Mutating a minibinder against a Chryseobacterium four-helix bundle protein

The binder covers a long, largely helical face of its target, a four-helix bundle protein from Chryseobacterium. Leucines, isoleucines, alanines and phenylalanines run along this surface, mixed with polar and charged residues, and lysine and arginine side chains cluster toward one end.

Target sequence: MQPKKLSKEEIFELTSQIRRSFASIGYNISEGSGRNSDKEFANFINIALGSSNKAENQLILAKIWITLRKMIIKIFYPD

The starting design is an 80-residue minibinder that lays two helices against this face.

Starting sequence: SDGDDDDDEEDERALEILSAAIDTIREIIAVLKELRSVHRAYMAVGPGSEEAEELEERMEELIALLAAKAQKVTDILSLL

Predicted complex (target, then binder):
């Protein structure tokens, strides 16, 4: 059984989620930088860090998935 | 076989694109950690001082850098 391959639709949704996360981060940090609430700005920074770590992990998993598929194919279907 | 070469090239291109996006996201994480550190220093100094103005300037620079890197992630991932 071959590992499940990311479809074009899944890649599009992943990139859309990442783009929306970073747009939201930029907006919230820009709004918070005016010192209206230092606690709220600190919270936005922490949320941005969490979203960025999640995005990194999702992309690393996509790389691992492609790499494993290539290895499995080479092992079971060599030239 | 010749057919397998096309799939390999597409996979290798995807790995390169994903690696570039990951690298840029790691840069964003580093900038966010610096922004958090600068903001913490800003809170400790309080408003109105020359130190506070310097820290505000640094925060503005980091926010602009984040916006640029976020756009770069978007551009890189659009290549997939």

All structures and outcomes here are computed from a structural model, so they are plausible predictions that no measurement has confirmed. Each mutant is made from the best binder so far, the incumbent, and compared with it. Mutations are always in the binder.

1. Leu15Val leaves predicted affinity about the same. In the first helix, valine rests against target Lys63 and Ile66 as leucine does, so the smaller side chain seems sufficient. Binder Glu12 loses its salt bridge to target Lys70 at no evident cost. The starting design remains the incumbent.

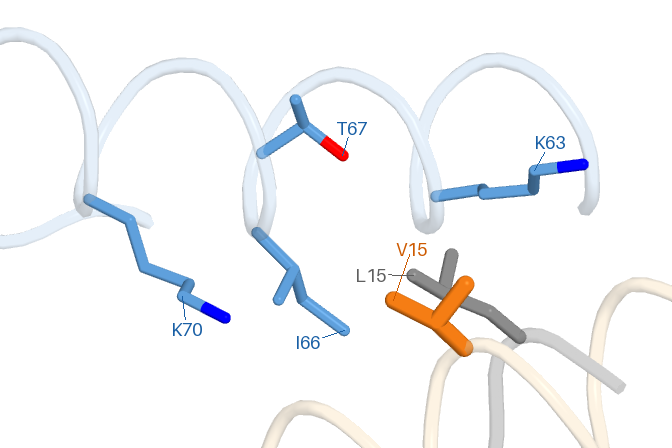
Leu15Val near target Lys63, Ile66, Thr67 and Lys70, with the old side chain gray, the new one orange and target residues blue. Each close-up shows one of several predicted models, with close polar atoms joined by dashes; the discussion ignores those that don't recur across predictions.

2. Leu32Lys is a poorer predicted binder and is dropped. Leucine, in the first helix, lies against target Ala48 and Leu49. Lysine keeps those contacts and adds hydrogen bonds to target Ser52 and the Ala48 backbone. These probably fail to repay the cost of taking a charged group out of water.

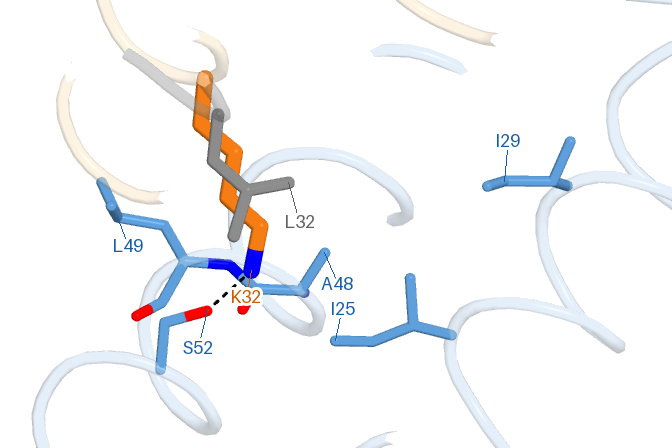
Leu32Lys among target Ile25, Ile29, Ala48, Leu49 and Ser52.

3. Asp8Ser + Met43Val is predicted to be harmless but is not kept. At one end of the first helix, serine gives up the salt bridge from aspartate to target Lys70. At the other, valine takes over methionine's contact with target Asp38. That salt bridge appears dispensable.

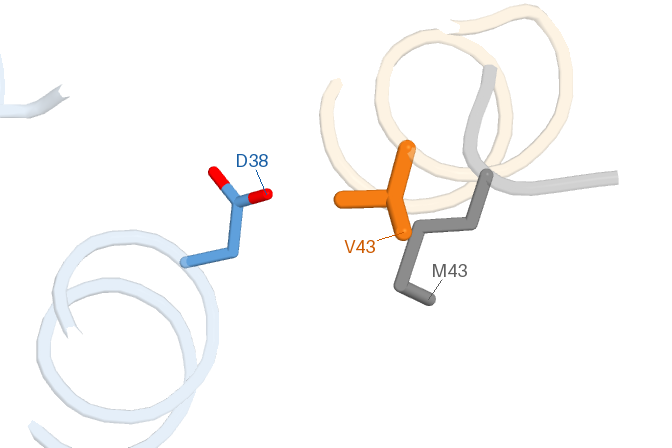
Met43Val beside target Asp38.

4. Lys33Tyr + Pro47Met brings neither a predicted gain nor a loss. In the first helix, tyrosine settles against target Leu49, which lysine only grazes. In the loop, methionine reaches target Gly34, where proline has no lasting contact. Added contact need not improve a design, and the incumbent stays.

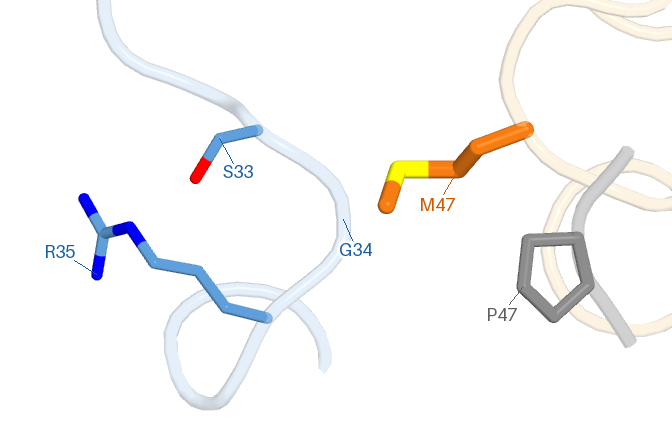
Pro47Met near target Ser33, Gly34 and Arg35.

5. Gly46Glu makes no appreciable difference to predicted binding and is set aside. Neither residue holds a steady contact with the target from this loop position, which may be why the added charge is tolerated.

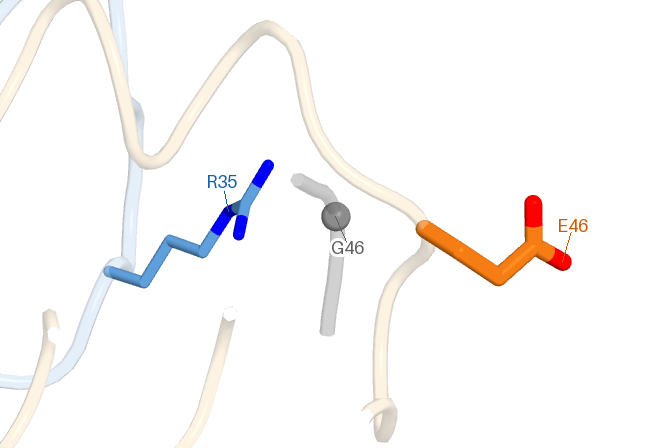
Gly46Glu with target Arg35.

6. Ile22Leu is predicted to bind about as well as the incumbent, which stays. Both isomers touch target Leu59 and Ile60 from the first helix, but leucine trades target Lys63 for Glu56. Binder Ala21 and Ile25 pick up target Leu59 while binder Leu77 loses it, suggesting that the packing is merely redistributed.

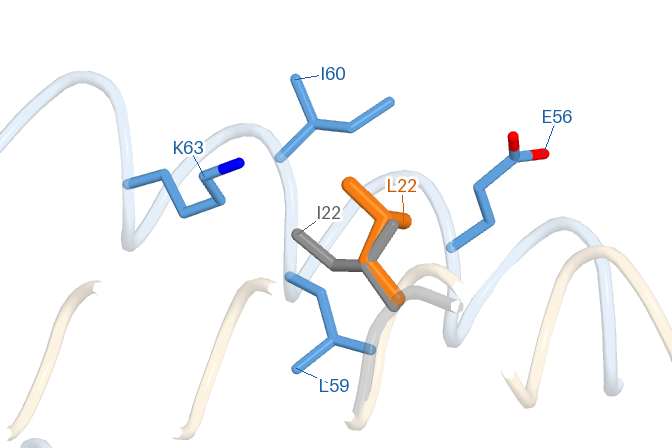
Ile22Leu among target Glu56, Leu59, Ile60 and Lys63.

7. Leu15Ile + Ile25Val is predicted to be neutral and is not adopted. Isoleucine at position 15 preserves the contacts with target Lys63 and Ile66. Midway along the first helix, valine still meets target Phe22, Ser52 and Glu56 but no longer reaches Ala55, apparently an affordable loss.

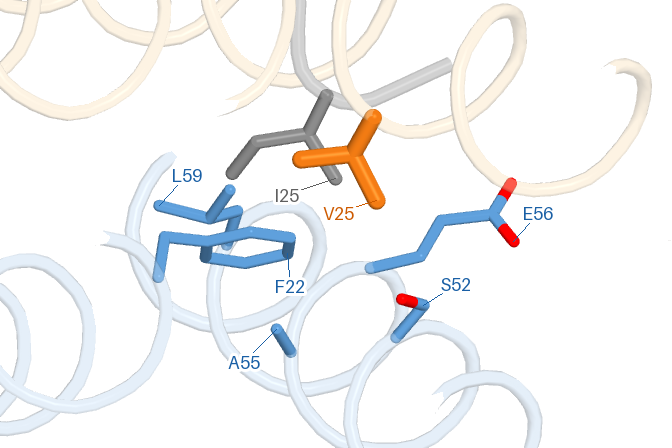
Ile25Val facing target Phe22, Ser52, Ala55 and Glu56.

8. Gly3Asp leaves predicted affinity level and the incumbent in place. The position lies in the loop at the binder's N-terminus, where neither glycine nor aspartate engages the target consistently.

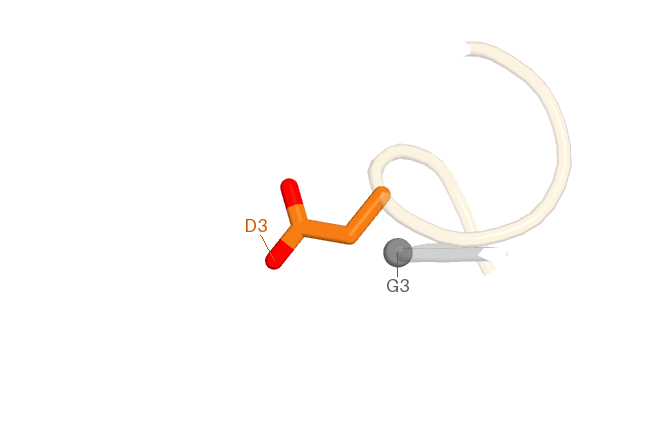
Gly3Asp, with no target residue near enough to draw.

9. Leu15Gln + Ser19Gly yields no net predicted change and is not kept. Glutamine retains leucine's contacts with target Lys63 and Ile66 and adds hydrogen bonds to target Thr67 and the Lys63 backbone. One turn along, glycine loses serine's hydrogen bond to Lys63, and binder Glu12 loses its salt bridge. The gains and losses may cancel.

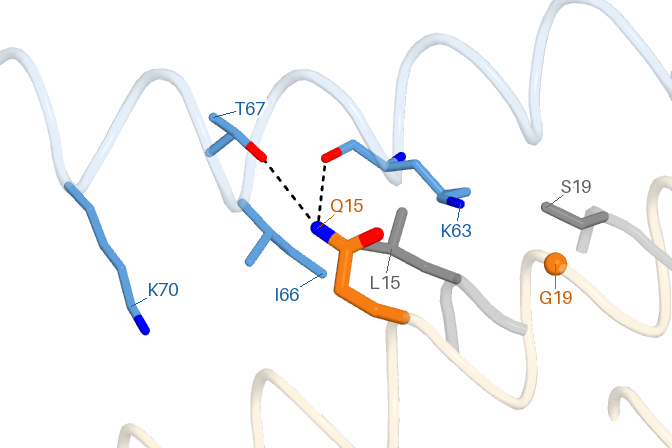
Leu15Gln + Ser19Gly near target Lys63, Ile66, Thr67 and Lys70.

10. Ile25Met + Tyr42Ile matches the incumbent in predicted binding without replacing it. Methionine, flexible and still hydrophobic, keeps target Phe22, Ser52 and Ala55 while letting go of Glu56. Position 42, late in the first helix, has no stable target contact before or after.

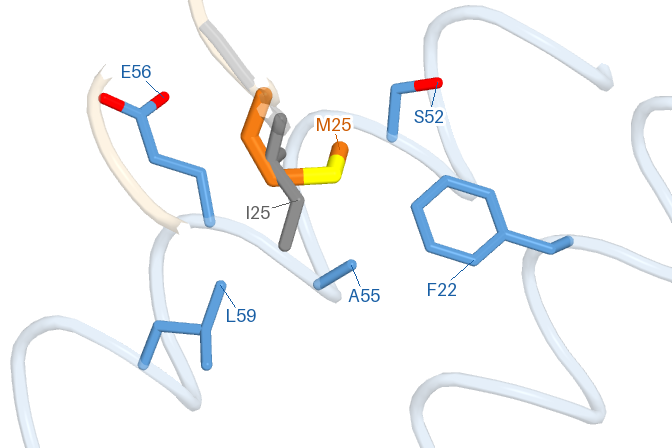
Ile25Met facing target Phe22, Ser52, Ala55 and Glu56.

11. Leu80Ile is a better predicted binder and becomes the incumbent. The binder's last residue shifts its contact from target Ile11 to Thr15. Elsewhere, binder Leu66 gains target Ile25 and binder Leu77 loses target Leu59. Isoleucine branches closer to the backbone and may seat the neighbouring second helix better, though the contacts do not clearly explain the result.

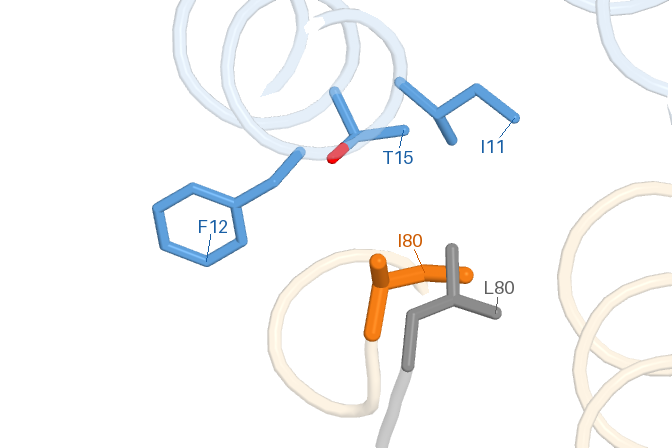
Leu80Ile beside target Ile11, Phe12 and Thr15.

12. Ile25Glu + Leu66Gln is a predicted loss and is discarded. Glutamate stays against target Ser52, Ala55 and Glu56 but loses Phe22. In the second helix, glutamine keeps target Ile25 but loses Ile29. Weaker hydrophobic packing and repulsion from target Glu56 are plausible causes, though neither mutation can be blamed alone. New salt bridges from binder Asp7 and Glu10 to target Lys5 do not make up the difference.

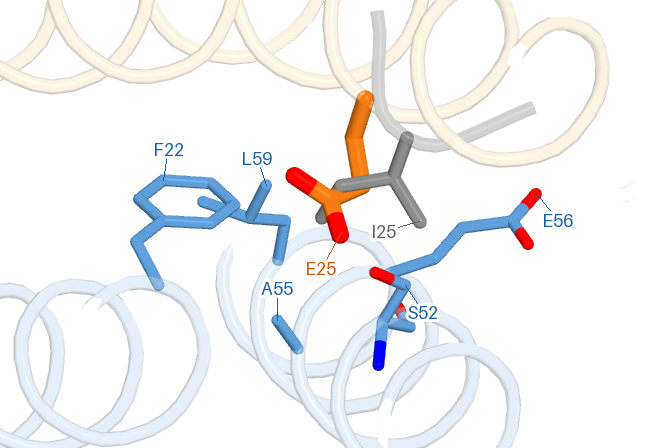
Ile25Glu facing target Phe22, Ser52, Ala55 and Glu56.

13. Ile22Phe + Ile25Tyr is predicted to bind far more weakly and is rejected. In the incumbent, binder Ile22 meets target Leu59, Ile60 and Lys63, and binder Ile25 meets target Phe22, Ser52, Ala55 and Glu56. The mutant cannot be placed reliably on the target, so its contacts are unknown. Two aromatic rings may be too bulky for this stretch.

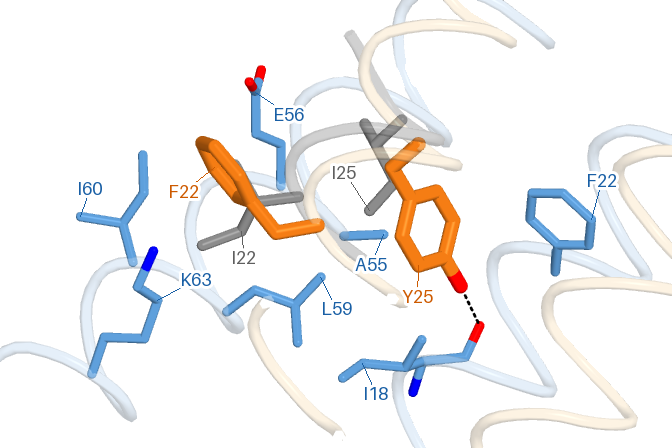
Ile22Phe + Ile25Tyr with target Phe22, Ala55, Glu56, Leu59, Ile60 and Lys63.

14. With Leu32Glu + Leu35Phe, predicted affinity falls and the incumbent stays. Glutamate keeps target Ala48 and Leu49 and adds a hydrogen bond to Ser52. A turn further on, phenylalanine meets target Phe41 and Ile45, as leucine does. The resemblance to Leu32Lys suggests that position 32 tolerates neither charge, but the larger ring at 35 could also contribute.

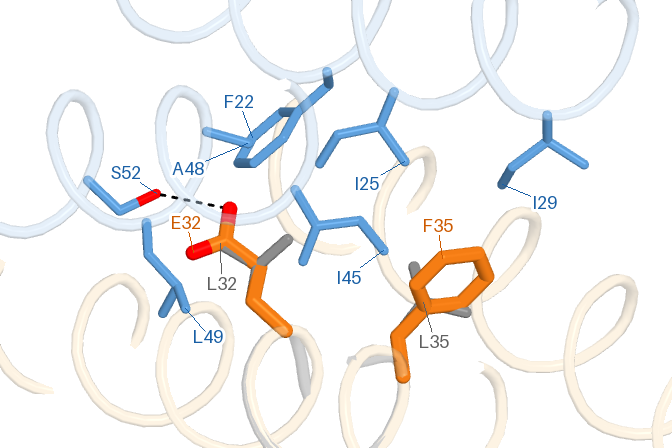
Leu32Glu + Leu35Phe near target Ile45, Ala48, Leu49 and Ser52, with the old binder overlaid on the new pose.

15. Asp11Tyr + Ile63Val is predicted to be harmful and is dropped. In the first helix, tyrosine replaces aspartate's salt bridge to target Arg69 with a hydrogen bond and packing, and loses target Lys70. In the second, valine keeps target Ile29 but falls short of Ser33 and Phe41. Poorer charge pairing, reduced packing or both could be responsible.

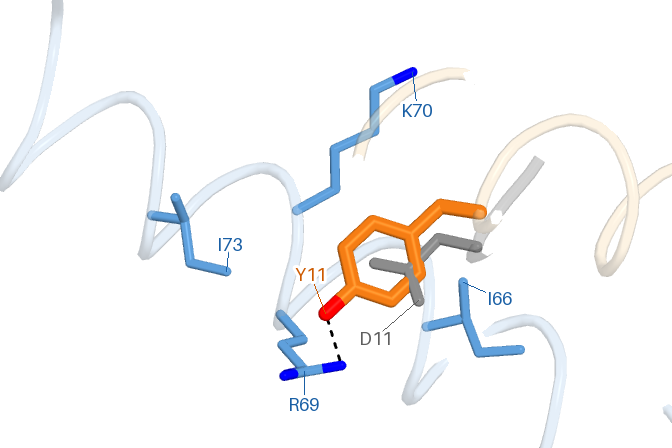
Asp11Tyr among target Ile66, Arg69, Lys70 and Ile73.

16. With Asp8Ser + Ala70Ile, predicted affinity rises, and both mutations join Leu80Ile in the incumbent. In the second helix, alanine touches only target Phe22, whereas isoleucine spans target Phe22 and Ile25. Serine again forfeits the salt bridge to target Lys70. Fuller hydrophobic packing is the likelier explanation, since the earlier pair containing Asp8Ser is neutral, but neither mutation is tested alone.

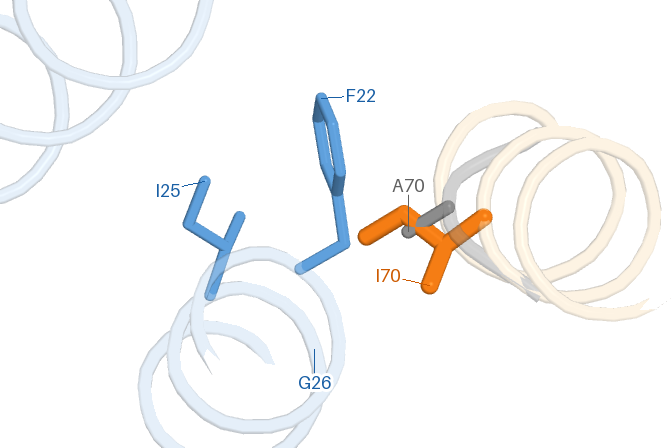
Ala70Ile beside target Phe22, Ile25 and Gly26.

17. Asp7Ser + Thr24Val has no clear effect on predicted binding and is not kept. Neither first-helix position contacts the target steadily, before or after. Binder Lys33 gains contact with target Leu49, and binder Thr74 forms a backbone hydrogen bond with target Arg19, without evident benefit.

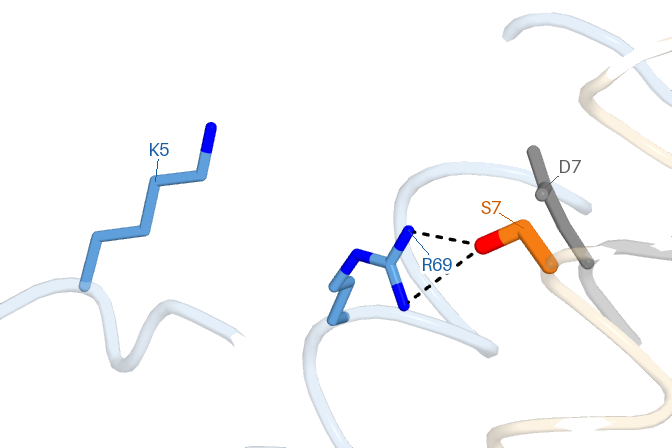
Asp7Ser with target Lys5 and Arg69.

18. Glu12Ala + Ser78Ala is predicted to be harmless, and the incumbent stands. Alanine at position 12 removes a first-helix salt bridge to target Lys70, again suggesting that pairing with this lysine matters little. Position 78, in the second helix, only brushes target Arg19 with either side chain.

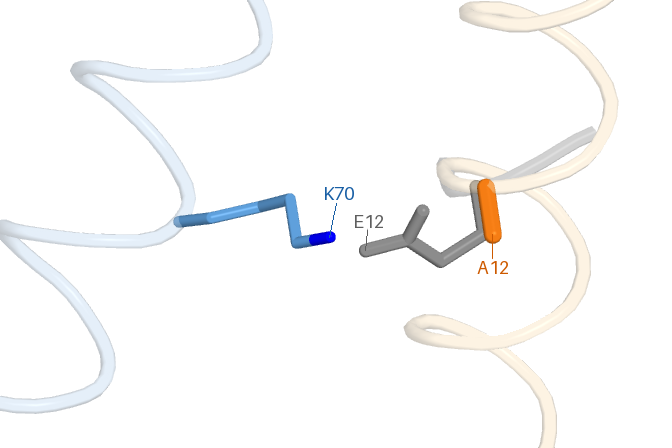
Glu12Ala near target Lys70.

19. Ile25Val + Thr74Ile leaves predicted affinity essentially unchanged and is not adopted. Valine holds target Phe22 and Glu56 but loses Ser52 and Ala55. In the second helix, isoleucine meets target Phe22 and Ala23, whereas threonine lies against Arg19. Both changes may be tolerated, or they may offset each other.

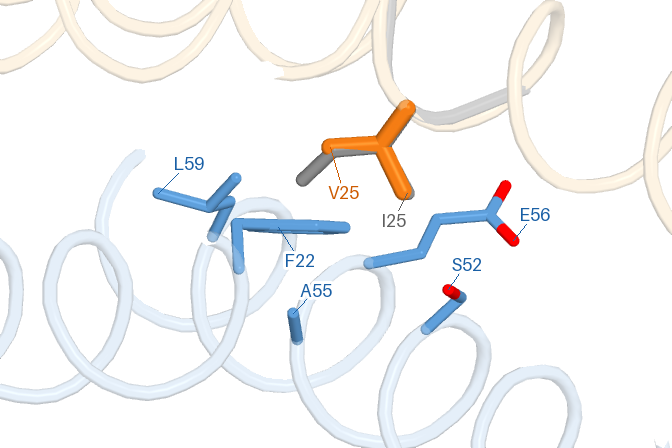
Ile25Val with target Phe22, Ser52, Ala55, Glu56 and Leu59.

The best design overall is Asp8Ser + Ala70Ile + Leu80Ile. It is a better predicted binder than the starting design, and its interface is modelled with confidence.

Final sequence: SDGDDDDSEEDERALEILSAAIDTIREIIAVLKELRSVHRAYMAVGPGSEEAEELEERMEELIALLAAKIQKVTDILSLI

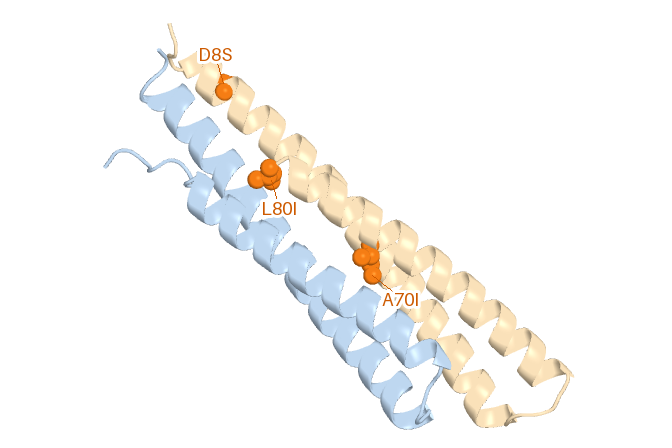
The final complex, with the target pale blue, the binder pale orange and the side chains of Asp8Ser, Ala70Ile and Leu80Ile as orange spheres.

The predictions favor a binder that presents a long aliphatic surface to this target. On the first helix, binder Ile22, Ile25, Leu32 and Leu35 cover target Phe22 and the stretch from Phe41 to Lys63. Similar side chains are tolerated, including leucine at 22 and valine or methionine at 25, while position 15 also accepts glutamine. On the second helix and its tail, the favored design has Ile70 against target Phe22 and Ile25, Ile63 and Leu66 against target Ile29, and Ile80 touching both target Ile11 and Thr15.

Among polar contacts, the predictions support keeping binder Asp11 paired with target Arg69, although that evidence comes from a double mutant. The salt bridges from binder positions 8 and 12 to target Lys70 appear optional. The predictions disfavor charge at binder position 32, even when it adds hydrogen bonds, and polar replacements at 25 and 66 together. Above all, they argue against aromatic rings at both 22 and 25.